The target was a DUF982 domain-containing protein from the Sinorhizobium/Ensifer group.

Target sequence: MAEDRWEREERHGRDIEKAGGKQPAPWNESVVICLPDAHHHLLVGSASQAAAVLQNNWTGSKSDPAYQAALTACLEAVNGDLPGYMARLAFEKVARDAGVLR

Starting nanobody, numbered sequentially along its chain: QVQLVESGGGLVQPGGSLRLSCVASGFSFEYSPGVVMGWFRQAPGKEREGLSRIIPFVPDRTSYSDSVKGRFTISRDNAKNTVYLQMNSLKPEDTAVYYCARGRRRFGRRIEFDYWGQGTQVTVSS

Here is the predicted structure of the unmutated complex.
């Protein structure tokens, strides 16, 4: 069976698990955000960093389905259960919905 | 409770077209990045055959089996939480019960589909 892009990305997630657990799940391109109380842009370069931002610095509603999806996706990517690019897209979505995406 | 409900099956002449729908409930395509939806079919006495897969969260991430590529098109409408299978140029060999299924991207080589609809009958009479 010919391997397609999503199967290659699934194999990448398995390779992270073989390396023994949680990983930063780095992204090829950072997501740039500007939180309401910040005077500078924050470059978020991994699912691990995004999870930390969502857990520790997030000022938007934590009951928002987009927030819950983004946090879950980032944590799953760190665990190797979800391809990192899907977590990046979920984080971009919640950042956009909250008006902090740059 | 995850539920998948197929509709749109029926009797059609060879060369005809049908559009199947699969309405999902109990989860949201928009907020479920790891979900994969698939269409399968099973003719009497034969093994279940995978036809097409889509990742509803990510636009244009689709794949097709060789037996239906070029004739069938998978699509989705996230606002309606619905996946479609447009079937064109139907042949008697396409006669089967068609199933919608949900899987999750998980550790491993293949997506495991763990929720299934009850199916919709498609009959192409020669």
């Amino acid at each position: 069976m010919a391997e397609d892009r999503w199967e290659r990305e699934e194999r990448h997630g398995r390779d992270i698990e073989k390396a023994g657990g949680k990983q930063p799940a780095p992204w090829n391109e950072s997501v740039v955000i500007c939180l309401p109380d910040a005077h500078h842009h924050l470059l978020v370069g991994s699912a691990s960093q995004a999870a930390a931002v969502l857990q520790n610095n997030w000022t938007g509603s934590k009951s928002d389905p987009a927030y819950q999806a983004a946090l879950t996706a980032c944590l799953e990517a760190v665990n190797g259960d979800l391809p990192g690019y899907m977590a990046r897209l979920a984080f971009e979505k919640v950042a956009r919905d909250a008006g902090v995406l740059r | 409770q995850v539920q998948l409900v197929e509709s749109g099956g029926g009797l059609v002449q060879p060369g005809g077209s049908l559009r199947l729908s699969c309405v999902a409930s109990g989860f949201s395509f928009e907020y479920s990045p790891g979900v994969v939806m698939g269409w399968f079919r099973q003719a009497p006495g034969k093994e279940r055959e995978g036809l097409s897969r889509i990742i509803p969260f990510v636009p244009d991430r689709t794949s097709y089996s060789d037996s239906v590529k070029g004739r069938f098109t998978i699509s989705r409408d996230n606002a309606k939480n619905t996946v479609y299978l447009q079937m064109n140029s139907l042949k008697p060999e396409d006669t089967a019960v068609y199933y919608c299924a949900r899987g999750r991207r998980r550790f491993g080589r293949r997506i495991e589909f763990d929720y299934w609809g009850q199916g919709t009958q498609v009959t192409v009479s020669s």

Every structure and binding effect described here was computed, and none was measured.

## Design 1: E30S

We begin in the binder's CDR1, where E30 formed a salt bridge with target K93. E30S was predicted to diminish binding, so the starting sequence remained the reference, our best design so far. The mutant could not be placed reliably on the target, but a short, neutral serine would presumably forfeit that charge pairing.

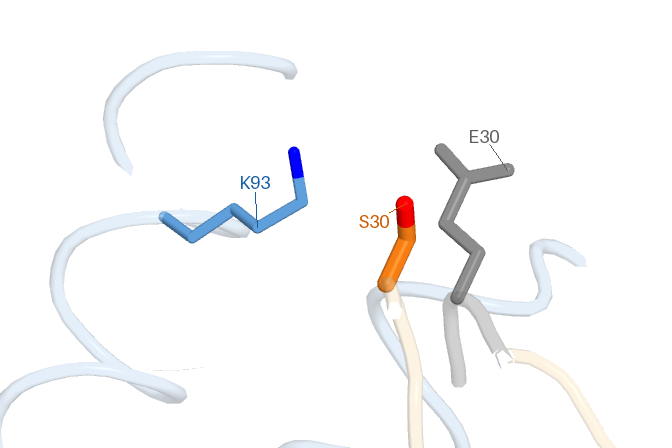
E30S beside target K93, with the old side chain in gray, the new one in orange and the target in blue. The close-ups each come from a single predicted structure, whose polar contacts are dashed; the text counts only contacts that most of the models share.

## Design 2: P33A and F107D

Next came P33A in CDR1 and F107D in CDR3. The proline had rested on target A73, and the phenylalanine on target E17. Together they were predicted to be harmful, and no dependable complex emerged. An aspartate near the acidic E17 may have been repelled, though either mutation could have been responsible.

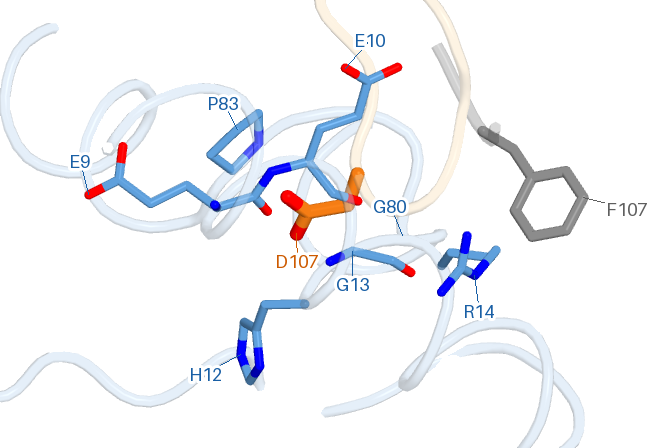
F107D, laid onto the earlier pose, near target E9, E10, G13 and P83.

## Design 3: Y31W and R61K

Binder Y31 lay against target P65, A66, A69 and K93, while R61, in CDR2, lay against target W6. Combining Y31W with R61K was predicted to diminish binding. The pose was uncertain, leaving the cause open. Both mutations preserved chemical class, so shape or reach may have mattered.

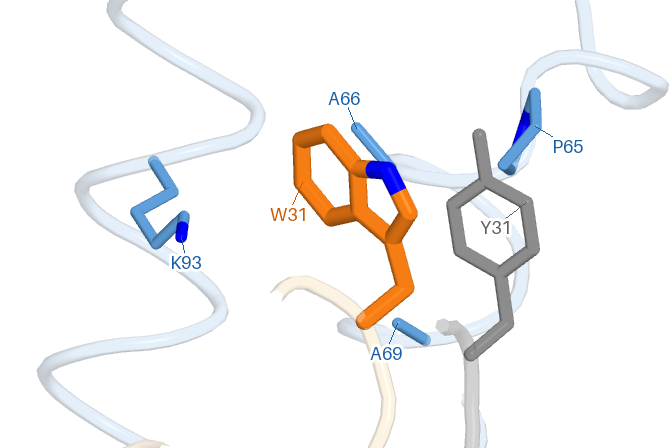
Y31W among target P65, A66, A69 and K93.

## Design 4: I54Y and R106H

I54Y changed a residue with no consistent target contact, and R106H one that only grazed target D81. The prediction was that the pair would be harmful. No reliable pose resulted, and those sparse original contacts did not explain the loss.

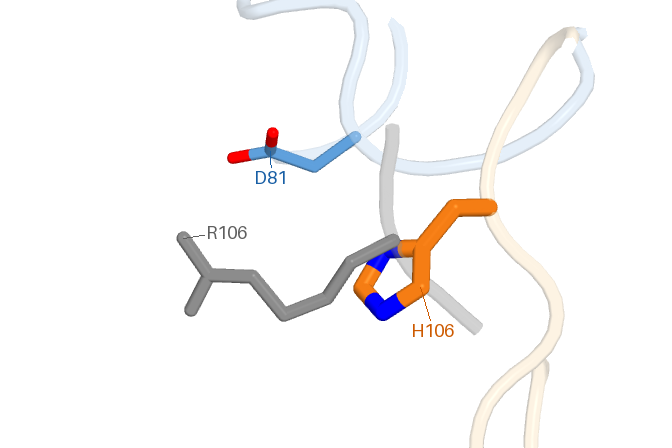
R106H next to target D81.

## Design 5: F107I

F107I replaced the binder ring lying on target E17 with a smaller, branched side chain. It was predicted to boost binding and became the reference. I107 nestled against the target's loop at D81, L82 and P83, forming a backbone-to-backbone hydrogen bond with D81. A compact hydrophobic residue probably let the two main chains approach.

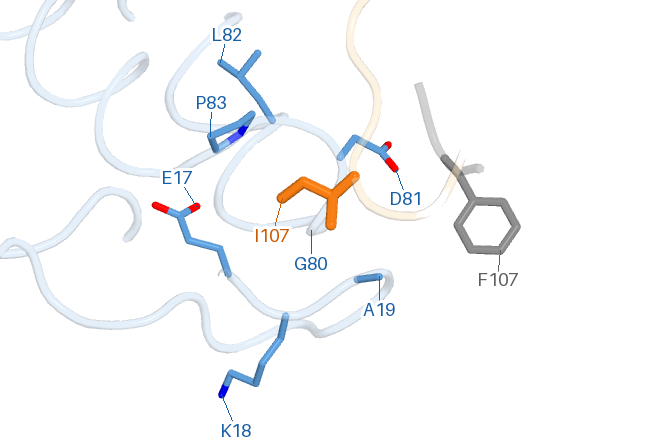
F107I, with the old binder laid onto the new pose, near target E17, D81, L82 and P83.

## Design 6: F57W

In CDR2, F57 sat on the target helix at L89 and A90. Enlarging it through F57W was predicted to diminish binding sharply. The new contacts could not be established, but a plausible reading was that the double ring outgrew this hydrophobic patch.

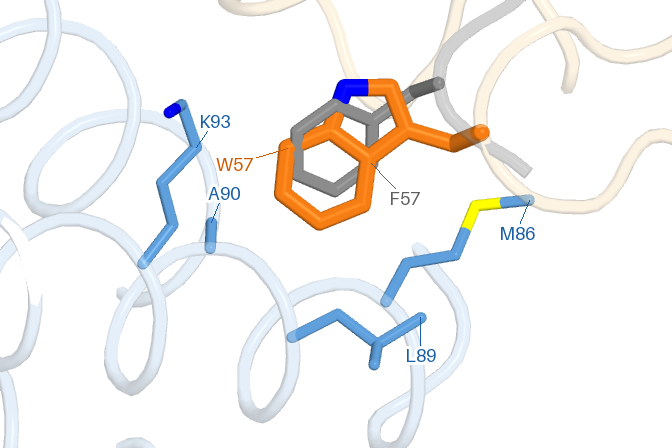
F57W near target M86, L89, A90 and K93.

## Design 7: F57M

What about a flexible chain in place of the ring on target L89 and A90? F57M was predicted to be harmful, though less so than tryptophan. Its placement was unresolved. Methionine kept the hydrophobic character but perhaps could not replace a flat aromatic face.

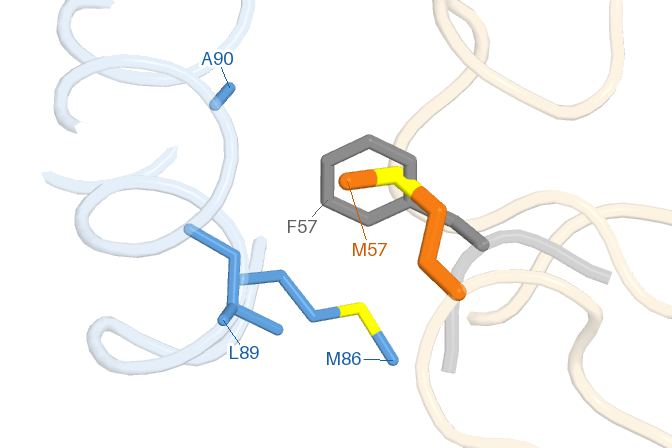
F57M beside target M86, L89 and A90.

## Design 8: P33L

In the reference, binder P33 lightly brushed target A73, L82, M86 and A90. P33L was predicted to be very harmful and gave no trustworthy pose. Although those neighbors were hydrophobic, leucine may have crowded them while also removing proline's restraint on the CDR1 backbone.

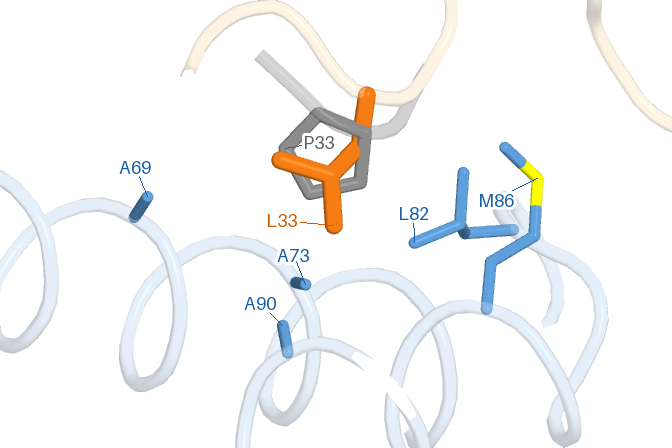
P33L among target A73, L82, M86 and A90.

## Design 9: P33S and R110F

P33S put a small polar residue beside the same hydrophobic patch, and R110F replaced a CDR3 arginine that skimmed target E3 and E7. This combination was predicted to diminish binding greatly. With no clear pose, a looser CDR1 and lost attraction to the glutamates were both possible explanations.

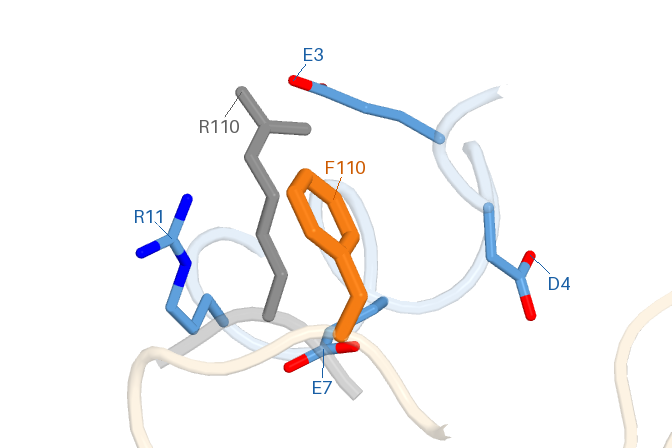
R110F near target E3, D4, E7 and R11.

## Design 10: Y31D and R53Y

Binder Y31 contacted target P65, A66 and K93, and binder R53 leaned on target W6. Y31D with R53Y was predicted to be harmless but no improvement, so the reference stood.

D31 retained P65 and formed a salt bridge with K93, while binder E30 lost its hold on that lysine. One acid apparently stood in for another. Y53 still met W6. Elsewhere, binder P33 and V58 gained packing on target A73 and L89, respectively, and binder R61 lost its hydrogen bond to target Y85.

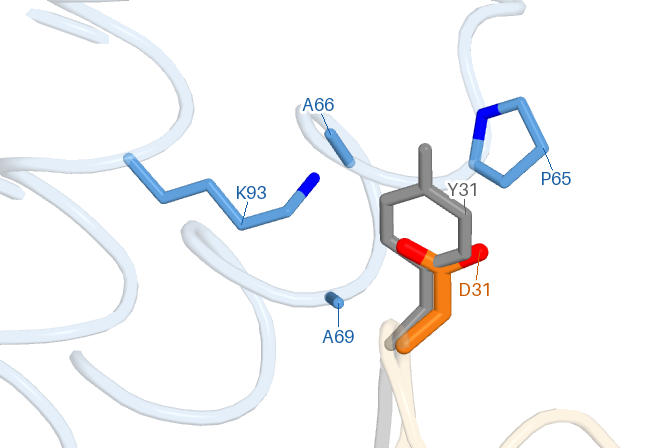
Y31D with target P65, A66, A69 and K93.

## Design 11: R61Y and R106K

Here R61Y replaced the arginine hydrogen-bonded to target Y85, and R106K the one grazing target D81. Predicted binding was essentially unchanged, and neither mutation was kept. Y61 only brushed Y85 and K106 stayed at the edge of D81, suggesting that the arginine's hydrogen bond was dispensable.

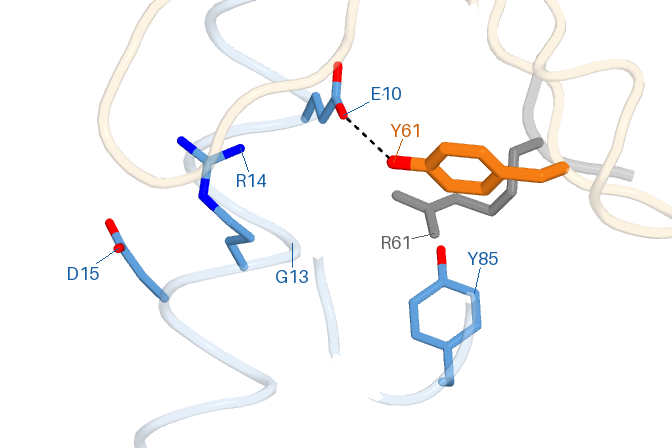
R61Y near target E10, R14, D15 and Y85.

## Design 12: P33S

P33S now appeared alone, at the proline bordering target A73, L82, M86 and A90. It was predicted to diminish binding, and the complex was poorly defined. Since both serine and leucine fared badly, proline's rigidity probably mattered. The steeper loss in design 9 suggested that R110F had added harm there.

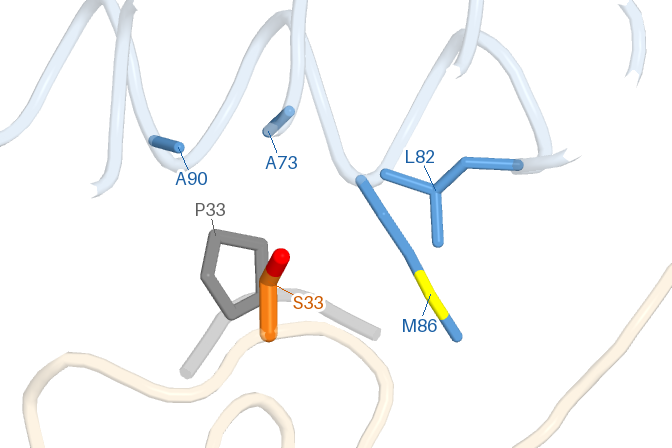
P33S beside target A73, L82, M86 and A90.

## Design 13: F57V

F57V shortened the binder side chain covering target L89 and A90. The change was predicted to be severely harmful. No convincing pose was available, but valine probably fell short of the helix. With larger, flexible and smaller replacements all losing ground, phenylalanine seemed to offer the best fit.

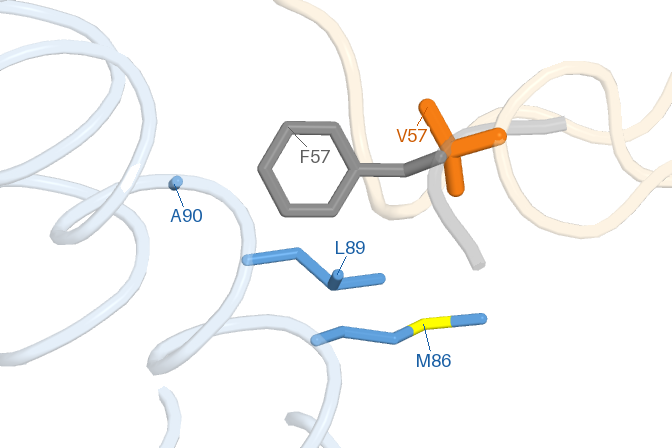
F57V with target M86, L89 and A90.

## Design 14: E30Y and Y31W

E30Y replaced the salt-bridge partner of target K93, while Y31W enlarged the ring on target P65, A66 and K93. Binding was predicted to diminish steeply, with no settled pose. Lost charge pairing would fit the E30S result, although adjacent bulky rings might also have crowded the site.

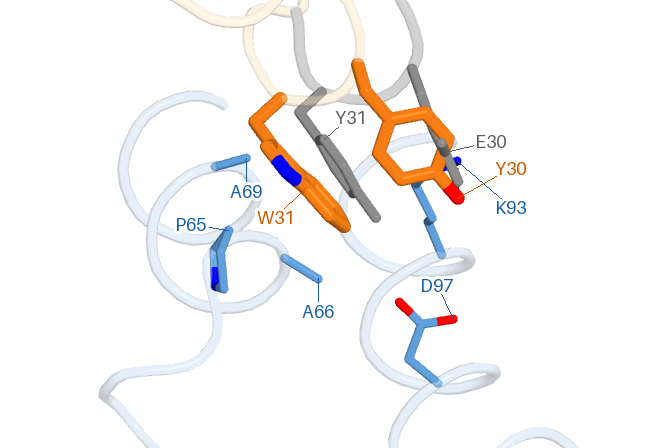
E30Y and Y31W near target P65, A66, K93 and D97.

## Design 15: R53Y

On its own, R53Y exchanged the arginine on target W6 for an aromatic residue. It was predicted to be harmless, without enough benefit to displace the reference. Y53 kept the W6 contact, and binder V58 gained one with target L89. Either side chain seemed able to cover the tryptophan, which implied that Y31D had also been roughly neutral in design 10.

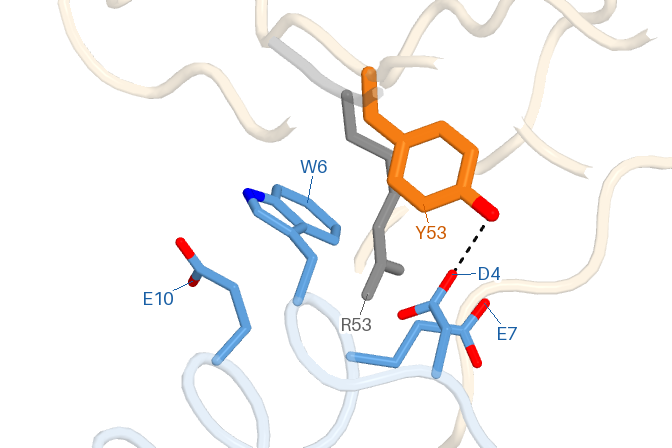
R53Y beside target D4, W6, E7 and E10.

## Design 16: G34F and I111L

Binder G34 made glancing contact with target L82 and M86, whereas I111 had no lasting target partner. G34F plus I111L was predicted to be highly harmful. The binding geometry was unresolved. A large ring might not have fit where glycine sat, but the two effects were never separated.

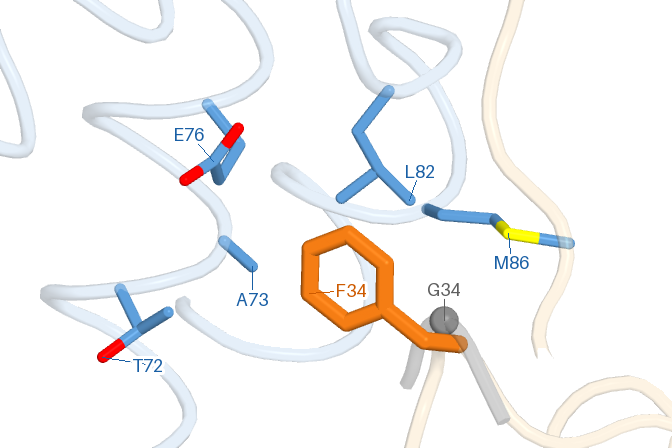
G34F among target A73, E76, L82 and M86.

## Design 17: R53M and R61H

R53M and R61H replaced two CDR2 arginines, the first resting on target W6 and the second hydrogen-bonded to target Y85. The pair was predicted to be helpful, and both joined F107I in the reference.

M53 stayed on W6, while H61 only skimmed target E9 and Y85. Binder P33 gained packing on target A73, and I107 on target G80. Smaller, less charged side chains may have let the binder settle closer, though neither mutation could be credited alone.

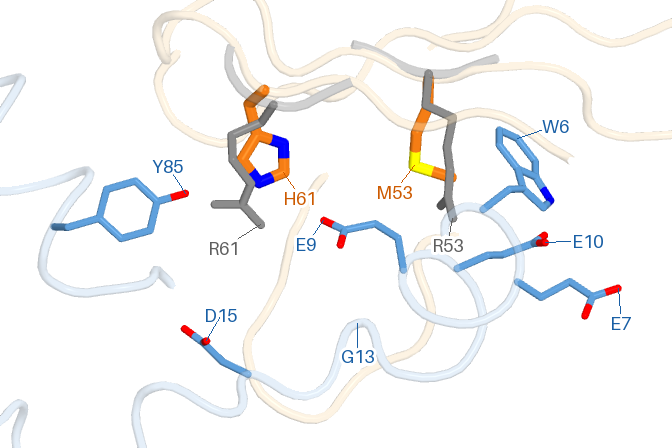
R53M and R61H near target W6, E9 and Y85.

## Design 18: R105F and I107L

In CDR3, R105 had faint contacts with target D15, D81, L82 and M86, and I107 lay along the target loop from G80 to P83. R105F with I107L was predicted to boost binding, and this design became the reference.

The pose shifted. F105 pressed against target W6, E9, P83 and M86. L107 reached target E9 and H12 while retaining D81, L82, P83 and the backbone hydrogen bond. Binder H61 gained packing on target R5 and E9, plus a hydrogen bond to E9. The two hydrophobic side chains plausibly worked together to bridge the target's helix and loop.

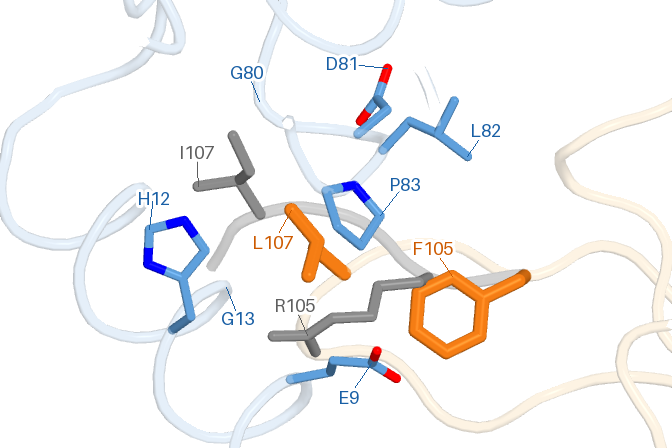
R105F and I107L with target E9, H12, D81, L82 and P83.

## Design 19: M53R and H61Y

M53R restored arginine at the contact with target W6. H61Y replaced a histidine that now lay against target R5, W6 and E9 and hydrogen-bonded to W6, E9 and Y85. The pair was predicted to diminish binding and was not kept.

R53 still contacted W6. Y61 kept the histidine's packing and added target M86, but hydrogen-bonded only to E9, and binder I55 lost its contact with M86. The larger ring may have disrupted a polar network and displaced its neighbor, although M53R could have contributed.

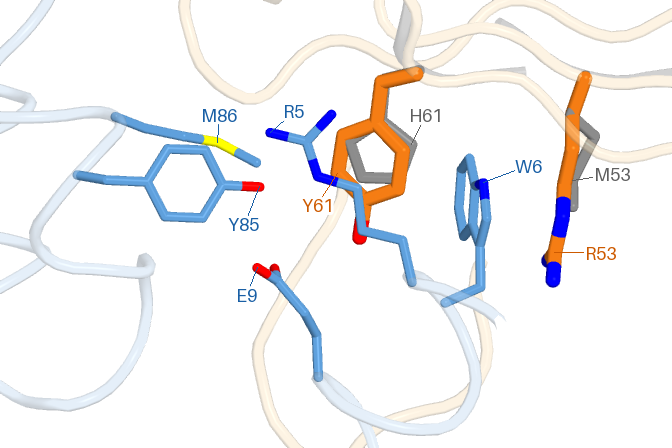
M53R and H61Y among target R5, W6, E9, Y85 and M86.

## What the predictions favored

Design 18 was the best overall, carrying R53M, R61H, R105F and F107L relative to the start. It was predicted to bind far better than the starting nanobody, with moderate confidence in its modelled interface.

Final sequence: QVQLVESGGGLVQPGGSLRLSCVASGFSFEYSPGVVMGWFRQAPGKEREGLSMIIPFVPDHTSYSDSVKGRFTISRDNAKNTVYLQMNSLKPEDTAVYYCARGRFRLGRRIEFDYWGQGTQVTVSS

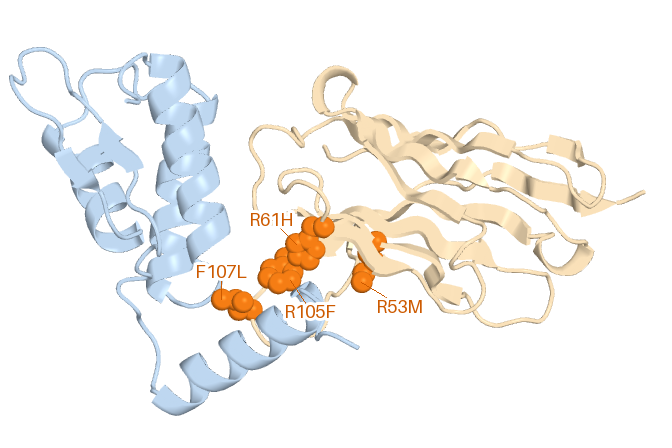
The whole final complex, with the target pale blue, the binder pale orange and side chains that differ from the start as orange spheres.

So what did this target want? In the binder's CDR1, the predictions favored an acid within reach of target K93, and proline at 33 beside target A73. In CDR2, they favored phenylalanine at 57 on target L89 and A90, with methionine at 53 and a hydrogen-bonding histidine at 61 paired around target W6. In CDR3, they favored an aliphatic residue at 107, its backbone bonded to target D81, with the best result from leucine alongside phenylalanine at 105.

They disfavored leaving target K93 without an acidic partner, and every replacement tried for binder P33 or F57. Bulk at binder position 34, an acid at 107 and phenylalanine at 110 also looked unfavorable, though each was seen only alongside another mutation.